# Reading a nanobody interface on a PH domain, mutation by mutation

The target is a PH domain-containing protein from the bacterium *Arenimonas*; the sequence here may be only one domain of it. PH domains are small folds, many of them known for binding phosphoinositide lipids.

Target sequence: MDERDEWLTRLRKMRLSWPVRCARTFTPEEMARLSEGLWPASLEDRWVVWHDAGLLRAWRGATGECIYEAELTVDDGGAGHCRILRVCDEPDMYTRSAADAGELDRFEGVLALLLGRRREAAA

The binder is a nanobody, a single antibody domain that reaches its target mainly through three loops, CDR1 to CDR3. Residues are numbered straight along each chain, not by an antibody scheme.

Starting nanobody sequence: QVQLVESGGGLVRTGGSLRLSCAASGSNVDIFFAKWYRQAPGLQREWIATIPKGKPNEYASSVEGRFTGSRENEETVYLYLNNLEPEDTAVYYCEVYDIPTEEFYWGQGTQVTVSS

A model of the two together, with the target as the first chain:
Amino acid sequence: MDERDEWLTRLRKMRLSWPVRCARTFTPEEMARLSEGLWPASLEDRWVVWHDAGLLRAWRGATGECIYEAELTVDDGGAGHCRILRVCDEPDMYTRSAADAGELDRFEGVLALLLGRRREAAA
Amino acid sequence: QVQLVESGGGLVRTGGSLRLSCAASGSNVDIFFAKWYRQAPGLQREWIATIPKGKPNEYASSVEGRFTGSRENEETVYLYLNNLEPEDTAVYYCEVYDIPTEEFYWGQGTQVTVSS
Repeated sequence: MDERDEWLTRLRKMRLSWPVRCARTFTPEEMARLSEGLWPASLEDRWVVWHDAGLLRAWRGATGECIYEAELTVDDGGAGHCRILRVCDEPDMYTRSAADAGELDRFEGVLALLLGRRREAAA
Repeated sequence: QVQLVESGGGLVRTGGSLRLSCAASGSNVDIFFAKWYRQAPGLQREWIATIPKGKPNEYASSVEGRFTGSRENEETVYLYLNNLEPEDTAVYYCEVYDIPTEEFYWGQGTQVTVSS
């Protein structure tokens, strides 16, 4: 049983959510990285990030709670487009920022754990 | 299909008050939240308030204590502007998220002008 399969048994669906207008786009290379996903080896305050079947999700590793969910559309060139970012709106699980820009910034920080560490390619 | 109209703007003296209205029309409208923005000439659009269904309102620090939002019903939200200052002069826009359509809608804006 691989690491992803073990994670998937613990990850939960988003329940109550807050919609944020999103204009994030992903290159085909980024889409491939999102589909591979981020699967940390331990549960300490780490994020699981994964795109599957048009849904990009980020979960807290410690609880398995889904904090971010984005429905992506993929264009003919393989680029992904986000129109709405759904943010967990259950205060017991997550304290949502009052401003949409704050949640968008936080989401970027989470994505950077996967996309920004792509060998920080010096290329 | 939802149409959104802001109203209630106008000319008022410093220290005055206005009530802005954000009214959505269409079949089966159910506003999840309304957000208020404003844009002064030559400046970027600024978020000032969020009025969510069934939750406490949220305000930008620039207007907190002076502006108050309220929900009339599923289709209409108000923003009360109190103790207005010349710096509050702007076009005020309402953005809503409608539950049935799962879409964001904007109105045309309503002008607020505060004279000294």

Structures and outcomes alike come from computation; the effects described are plausible, but no experiment has checked them.

In the starting model, the nanobody covers a target strand running from S17 to R21, the neighboring strand residues I84 and R86, nearby loops, and D100 in a helix. From CDR1, the binder's F32 and F33 rest on the target's W18 and P19, while K35 forms a salt bridge with D100. From CDR2, T50 and P52 touch W18, K55 pairs with D89, and E58 sits against A98. CDR3 brings three acids to three target arginines: E95 to R21, E102 to R86 and E103 to R83. Between them, Y97 packs on P19 and hydrogen-bonds to R86, and F104 covers P19, V20, R21 and I84.

Each mutant below is built on the baseline, meaning the best design so far. A mutation joins the baseline only if the mutant is predicted to be better.

## E103D

Relative to the baseline, E103D seems to leave predicted complex formation with the target unaffected, and the baseline keeps E103. This CDR3 residue forms a salt bridge with the target's R83, and D103 forms the same one. The likely reason for the tie is that the negative charge survives the loss of one methylene group.

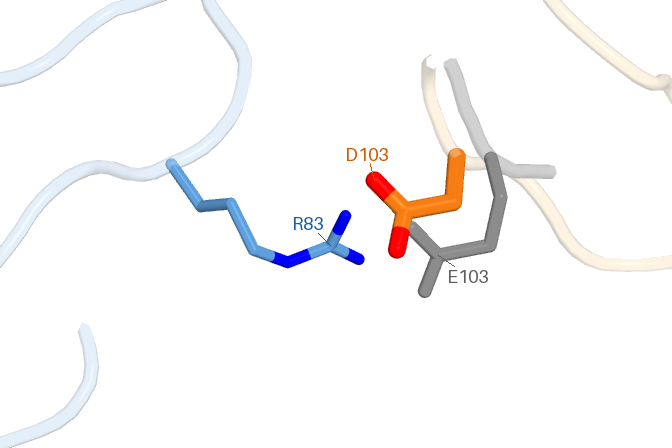
Close-up of E103D, with the old side chain in gray, the new one in orange and the target's R83 in blue. Dashes in these pictures mark polar contacts in a single prediction; the text counts only contacts that most of the models share.

## F33Y

F33Y appears beneficial to binding in the model, and Y33 enters the baseline. In CDR1, F33 packs on the target's W18 and P19. Y33 keeps both contacts, and its side chain adds a hydrogen bond to the backbone of P19. Nearby, the binder's K35 now also packs on D100. The gain probably reflects tyrosine offering the same ring plus a polar hydroxyl.

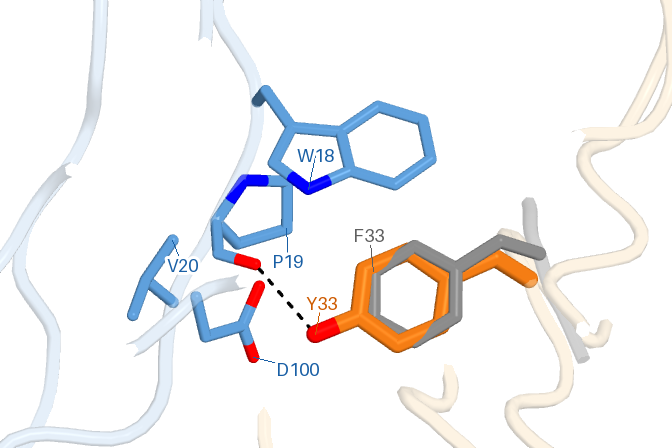
Close-up of F33Y with the target's W18, P19, V20 and D100.

## K55R

The mutant containing K55R is predicted to bind the target with unchanged tightness, so K55 stays in the baseline. This CDR2 lysine pairs with the target's D89 while sitting uncomfortably close to another positive charge, R96. R55 does exactly the same on both counts. Keeping the charge presumably keeps the balance.

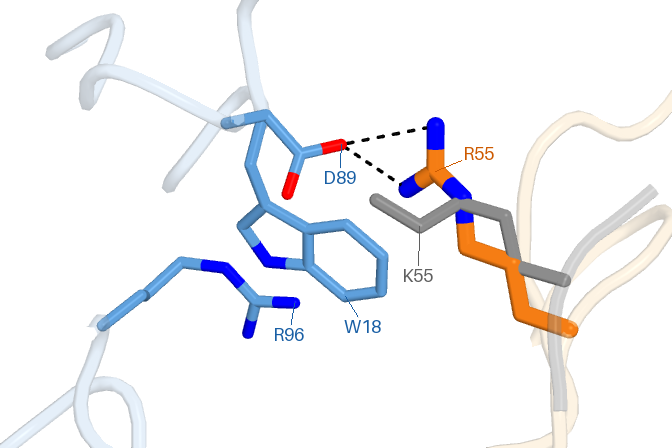
Close-up of K55R with the target's W18, D89 and R96.

## E102D

The E102D mutant's affinity probably stays level with the baseline, which retains E102. In CDR3, E102 forms a salt bridge with the target's R86 but lies near the like-charged E71. D102 keeps both features and adds a salt bridge and a backbone hydrogen bond to R83. The contacts alone would suggest a gain, so they don't explain the tie.

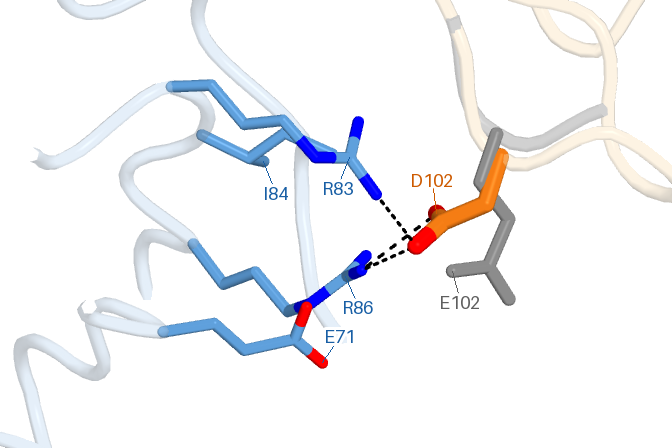
Close-up of E102D with the target's E71, R83, I84 and R86.

## Y97K

Relative to the baseline, Y97K seems to disfavor complex formation with the target strongly, by prediction, and Y97 stays. This CDR3 tyrosine packs on the target's P19 and hydrogen-bonds to R86. For K97 the model finds no placement it can trust, so there are no new contacts to read. A likely problem is that lysine brings a positive charge toward R86, which is positive too.

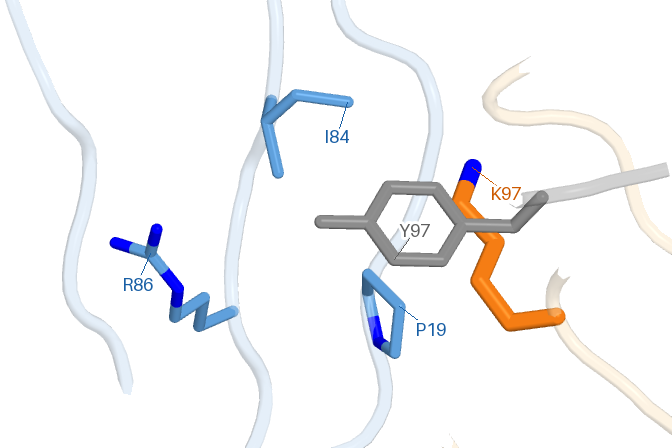
Close-up of Y97K with the target's P19, I84 and R86.

## P52Y

P52Y appears highly detrimental to binding in the model, and the baseline keeps P52. In CDR2, this compact proline rests on the target's W18. With Y52 the model again settles on no dependable arrangement. Tyrosine is much bulkier than proline, so crowding is a reasonable guess, though no contact is available to confirm it.

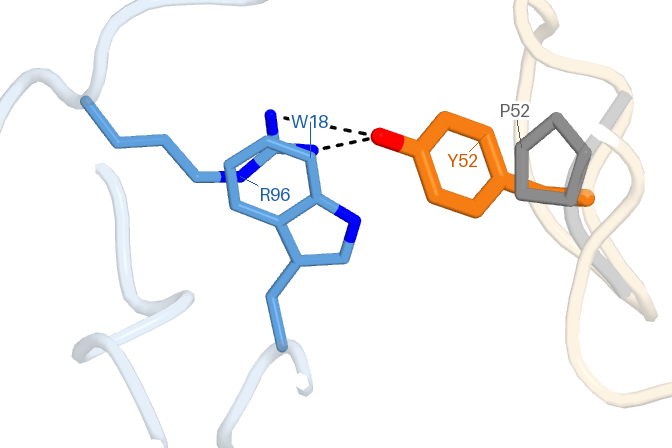
Close-up of P52Y with the target's W18 and R96.

## Y97F

The mutant containing Y97F is predicted to bind the target more loosely, so Y97 remains. This mutation is a clean test, because it removes only the hydroxyl. F97 still packs on the target's P19 and reaches I84 as well, but the hydrogen bond to R86 is gone. Losing that polar contact probably costs more than the extra packing returns.

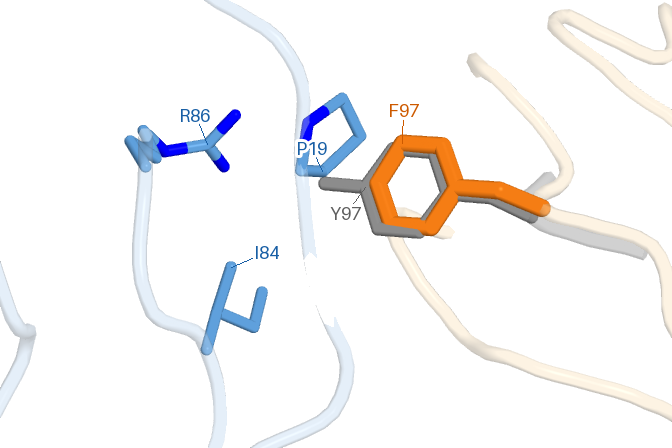
Close-up of Y97F with the target's P19, I84 and R86.

## K55E

The K55E mutant's affinity probably sinks below the baseline, which keeps K55. The mutation reverses the charge, and the contacts reverse with it: K55 pairs with the target's D89 and sits near R96, whereas E55 pairs with R96 and sits near the like-charged D89. The prediction suggests that, at this spot, satisfying D89 matters more than satisfying R96.

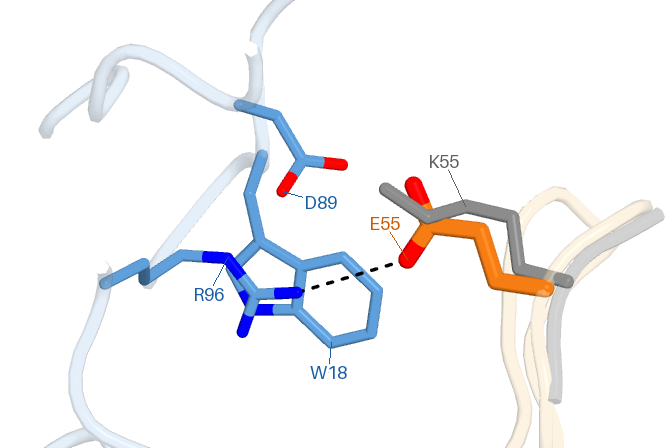
Close-up of K55E with the target's W18, D89 and R96.

## Y33M

Relative to the baseline, Y33M seems to disfavor predicted complex formation with the target, and Y33 stays. M33 still packs on the target's W18 and P19, but it cannot make the tyrosine's hydrogen bond to the backbone of P19. The binder's Y97 picks up packing on I84, which evidently does not compensate. The loss of the polar hydroxyl is the likely cause.

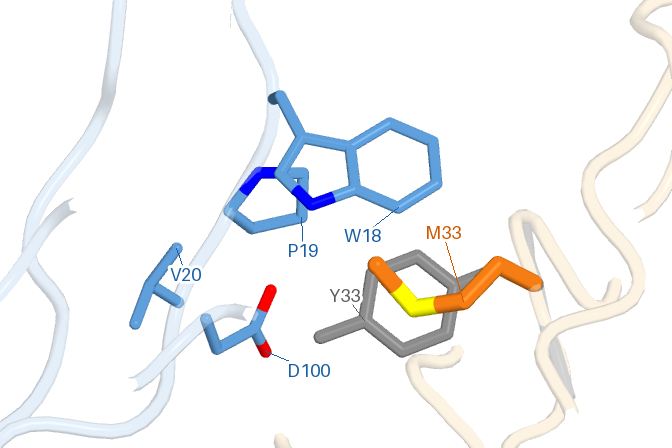
Close-up of Y33M with the target's W18, P19, V20 and D100.

## F104D

F104D appears severely detrimental to binding in the model, and F104 is retained. In the baseline this CDR3 phenylalanine packs on the target's P19, V20 and R21. The model offers no reliable pose for D104. A small, charged side chain probably cannot replace a large nonpolar ring against P19 and V20, even with R21 close by.

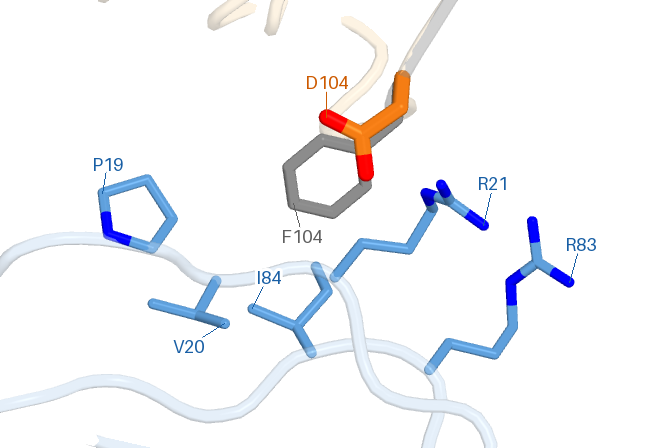
Close-up of F104D, the mutant laid onto the earlier design's pose, with the target's P19, V20, R21, R83 and I84.

## E102Y

The mutant containing E102Y is predicted to bind the target more loosely, leaving E102 in the baseline. E102 has a salt bridge with the target's R86 and an unfavorable neighbor in E71. Y102 escapes that neighbor but gives up the salt bridge, keeping only a hydrogen bond from its own backbone to R83. The missing negative charge is the likely reason for the drop.

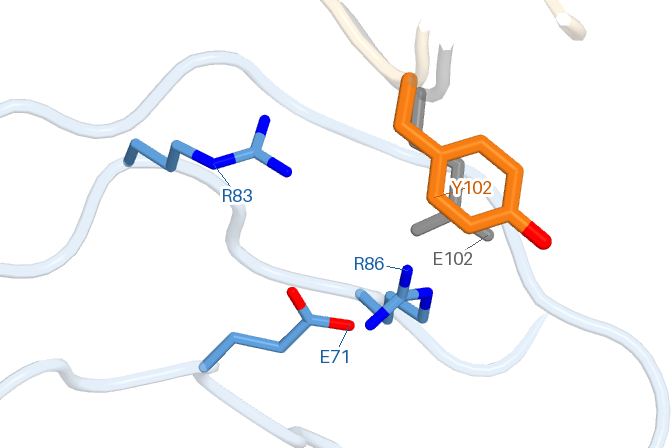
Close-up of E102Y with the target's E71, R83 and R86.

## T50Y

The T50Y mutant's affinity probably stays level with the baseline, where T50 remains. T50, in CDR2, touches only the target's W18. Y50 spreads over W18, A98, A99 and D100, and hydrogen-bonds to both the side chain and the backbone of D100. However, the binder's K35 loses its packing on D100, and E58 loses its packing on A98. The new contacts may simply replace those of its neighbors.

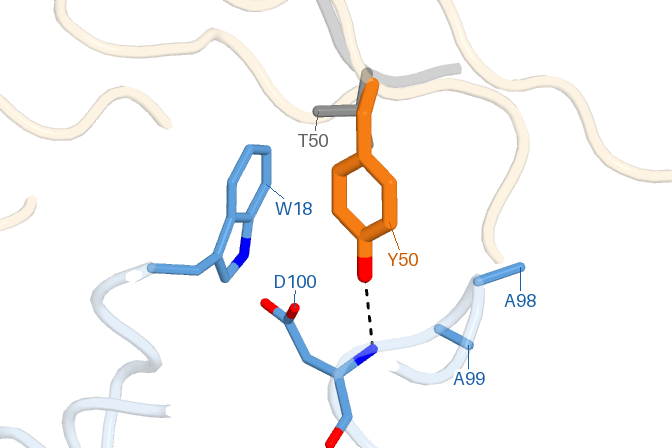
Close-up of T50Y with the target's W18, A98, A99 and D100.

## E103W

Relative to the baseline, E103W seems to leave predicted complex formation with the target unaffected, and E103 stays. The change in chemistry is drastic: E103's salt bridge with the target's R83 gives way to W103 packing on R83 and I84. The neighboring E102 also loses its salt bridge with R86. Broad packing by a large aromatic ring may offset the lost charge pairs.

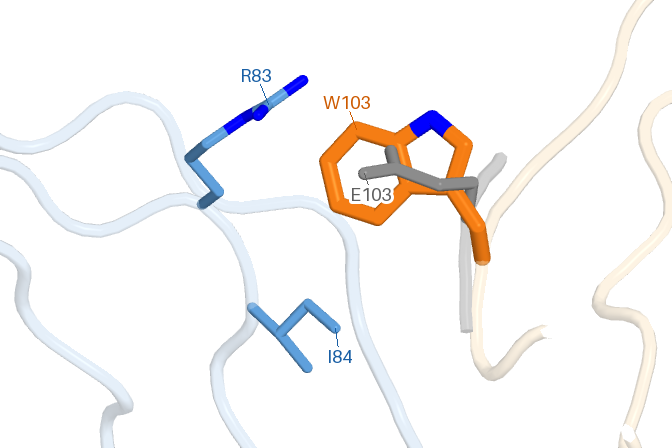
Close-up of E103W with the target's R83 and I84.

## K35N

K35N appears beneficial to binding in the model, and N35 joins Y33 in the baseline. K35 packs on the target's D100 and forms a salt bridge with it; N35 has only a hydrogen bond to the same residue. Around it, though, the binder's Y33 gains a hydrogen bond to D100, and W47, a framework residue, packs on A99. The shorter side chain may leave room for these neighbors.

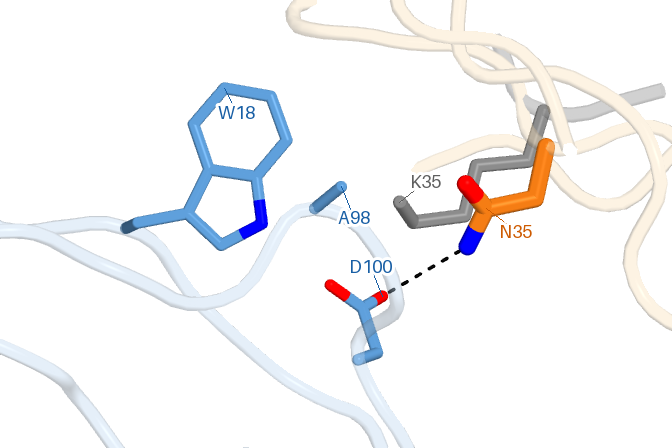
Close-up of K35N with the target's W18, A98 and D100.

## Y97A

The mutant containing Y97A is predicted to bind the target much more loosely, so Y97 is kept. A97 holds no lasting contact with the target, giving up both the packing on P19 and the hydrogen bond to R86. The binder's E102 also ends up near the like-charged E71. Alanine is probably just too small to fill the tyrosine's place.

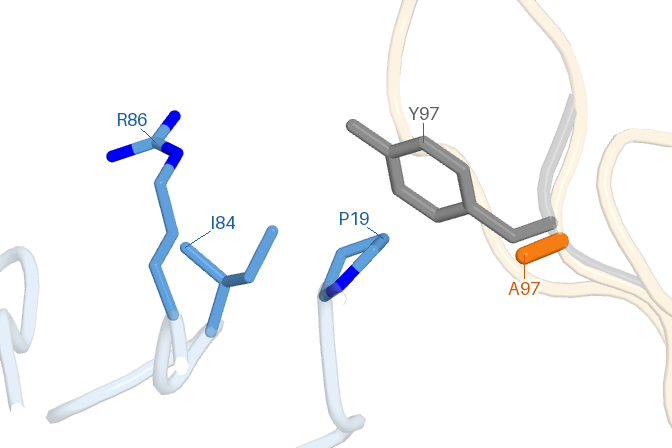
Close-up of Y97A with the target's P19, I84 and R86.

## F104Y

The F104Y mutant's affinity probably sinks below the baseline, which retains F104. Y104 still packs on the target's V20 and R21 and gains hydrogen bonds to the backbone of P19, V20 and R21, but its packing on P19 disappears. The binder's Y33 also comes to pack on D100. Despite the added bonds, a polar hydroxyl probably suits this largely nonpolar contact poorly.

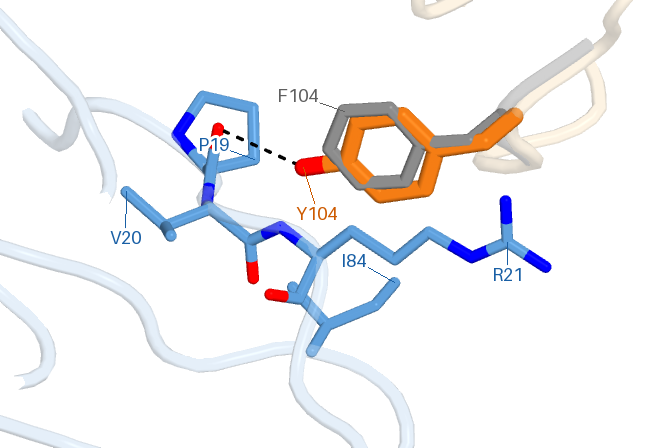
Close-up of F104Y with the target's P19, V20, R21 and I84.

## Y33L

Relative to the baseline, Y33L seems to disfavor complex formation with the target strongly, by prediction, and Y33 stays. L33 keeps the packing on the target's W18 and P19 but loses two hydrogen bonds, one to the backbone of P19 and one to D100. As with methionine, a nonpolar side chain probably cannot make up for the lost polar contacts.

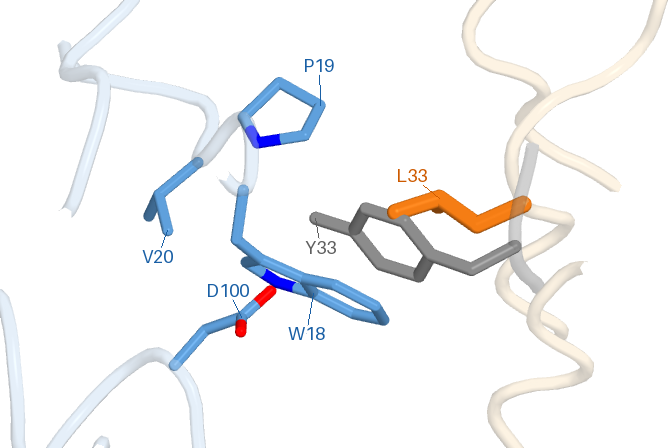
Close-up of Y33L with the target's W18, P19, V20 and D100.

## F104L

F104L appears strongly detrimental to binding in the model, so F104 remains. L104 packs only on the target's R21, adding a backbone hydrogen bond there, and loses P19 and V20. Elsewhere in the binder, Y33 loses its hydrogen bond to D100 and E102 its salt bridge with R86. Leucine is nonpolar but smaller and lacks the aromatic ring, which probably explains the poorer coverage.

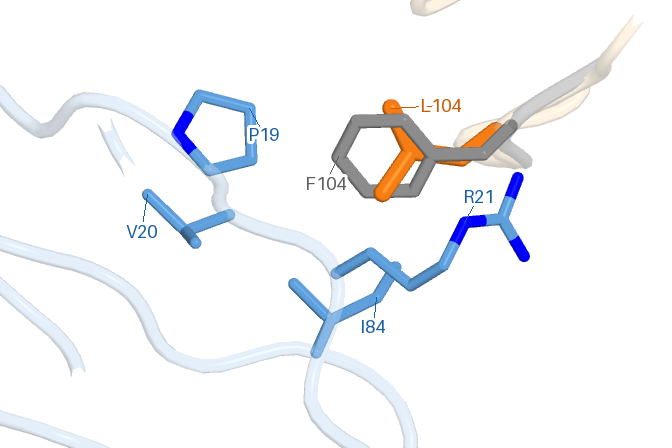
Close-up of F104L with the target's P19, V20, R21 and I84.

## E102D, on the baseline with Y33 and N35

The mutant containing E102D is predicted to bind the target more tightly, and D102 enters the baseline. E102 pairs only with the target's R86; D102 pairs with R86 and R83 and adds a backbone hydrogen bond to R83. The binder's Y33 gains packing on D100, while Y97 loses its hydrogen bond to R86. The extra charge pairing may help, but D102 made it in the earlier tie too. The baseline now has N35, yet the contacts don't show why that would matter.

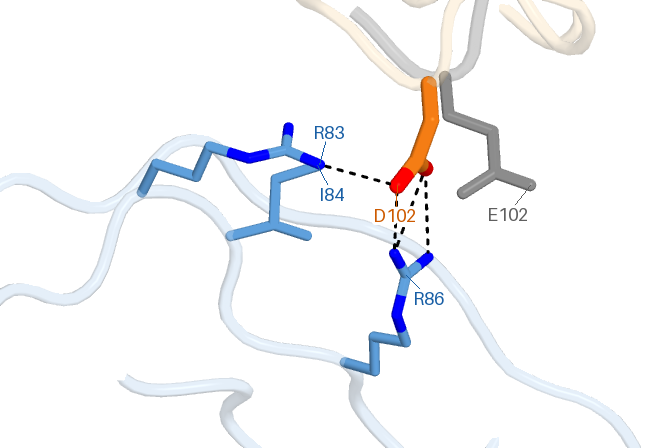
Close-up of E102D with the target's R83, I84 and R86.

## The final design

The best design carries F33Y, K35N and E102D, and is predicted to bind far better than the starting nanobody.

Final nanobody sequence: QVQLVESGGGLVRTGGSLRLSCAASGSNVDIFYANWYRQAPGLQREWIATIPKGKPNEYASSVEGRFTGSRENEETVYLYLNNLEPEDTAVYYCEVYDIPTDEFYWGQGTQVTVSS

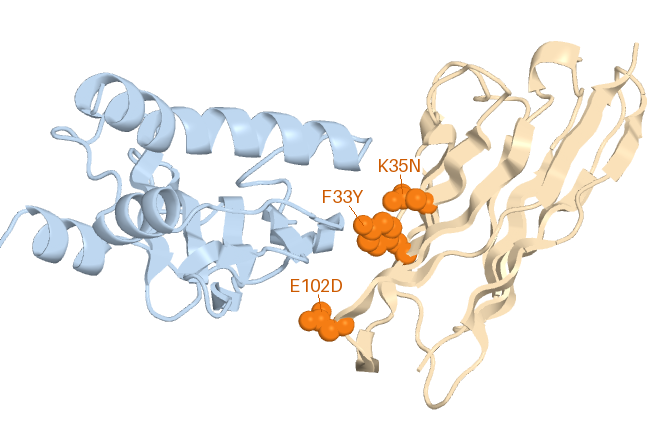
The whole final complex, with the target in pale blue, the binder in pale orange and the side chains that differ from the start as orange spheres.

## What this target wants from a binder

The predictions favor an aromatic core set against the target's strand from W18 to R21. At binder position 104 they favor phenylalanine: leucine, aspartate and even tyrosine all fare worse. Position 97 favors tyrosine. Phenylalanine is a milder loss there than alanine or lysine, so the ring seems to matter most, with the hydroxyl helping. That hydroxyl's role is less certain in the final model, where its bond to R86 is absent.

Position 33 wants a ring and a hydroxyl together: tyrosine outranks phenylalanine, methionine and leucine. At position 35, asparagine is favored over lysine beside the target's D100, a reminder that a salt bridge is not always the best answer to a charge.

Around this core, charge should complement the target. Position 55 favors a positive side chain facing D89, with lysine and arginine equivalent and glutamate worse. Position 102 favors an acid near R83 and R86; aspartate's advantage over glutamate appears only in the later baseline. Position 103 is more forgiving, since glutamate, aspartate and tryptophan rank alike.

In CDR2, position 50 accepts threonine or tyrosine equally, while tyrosine at position 52 is best avoided. F32, E58 and E95 also touch the target, but no mutation tests them, so their importance remains open.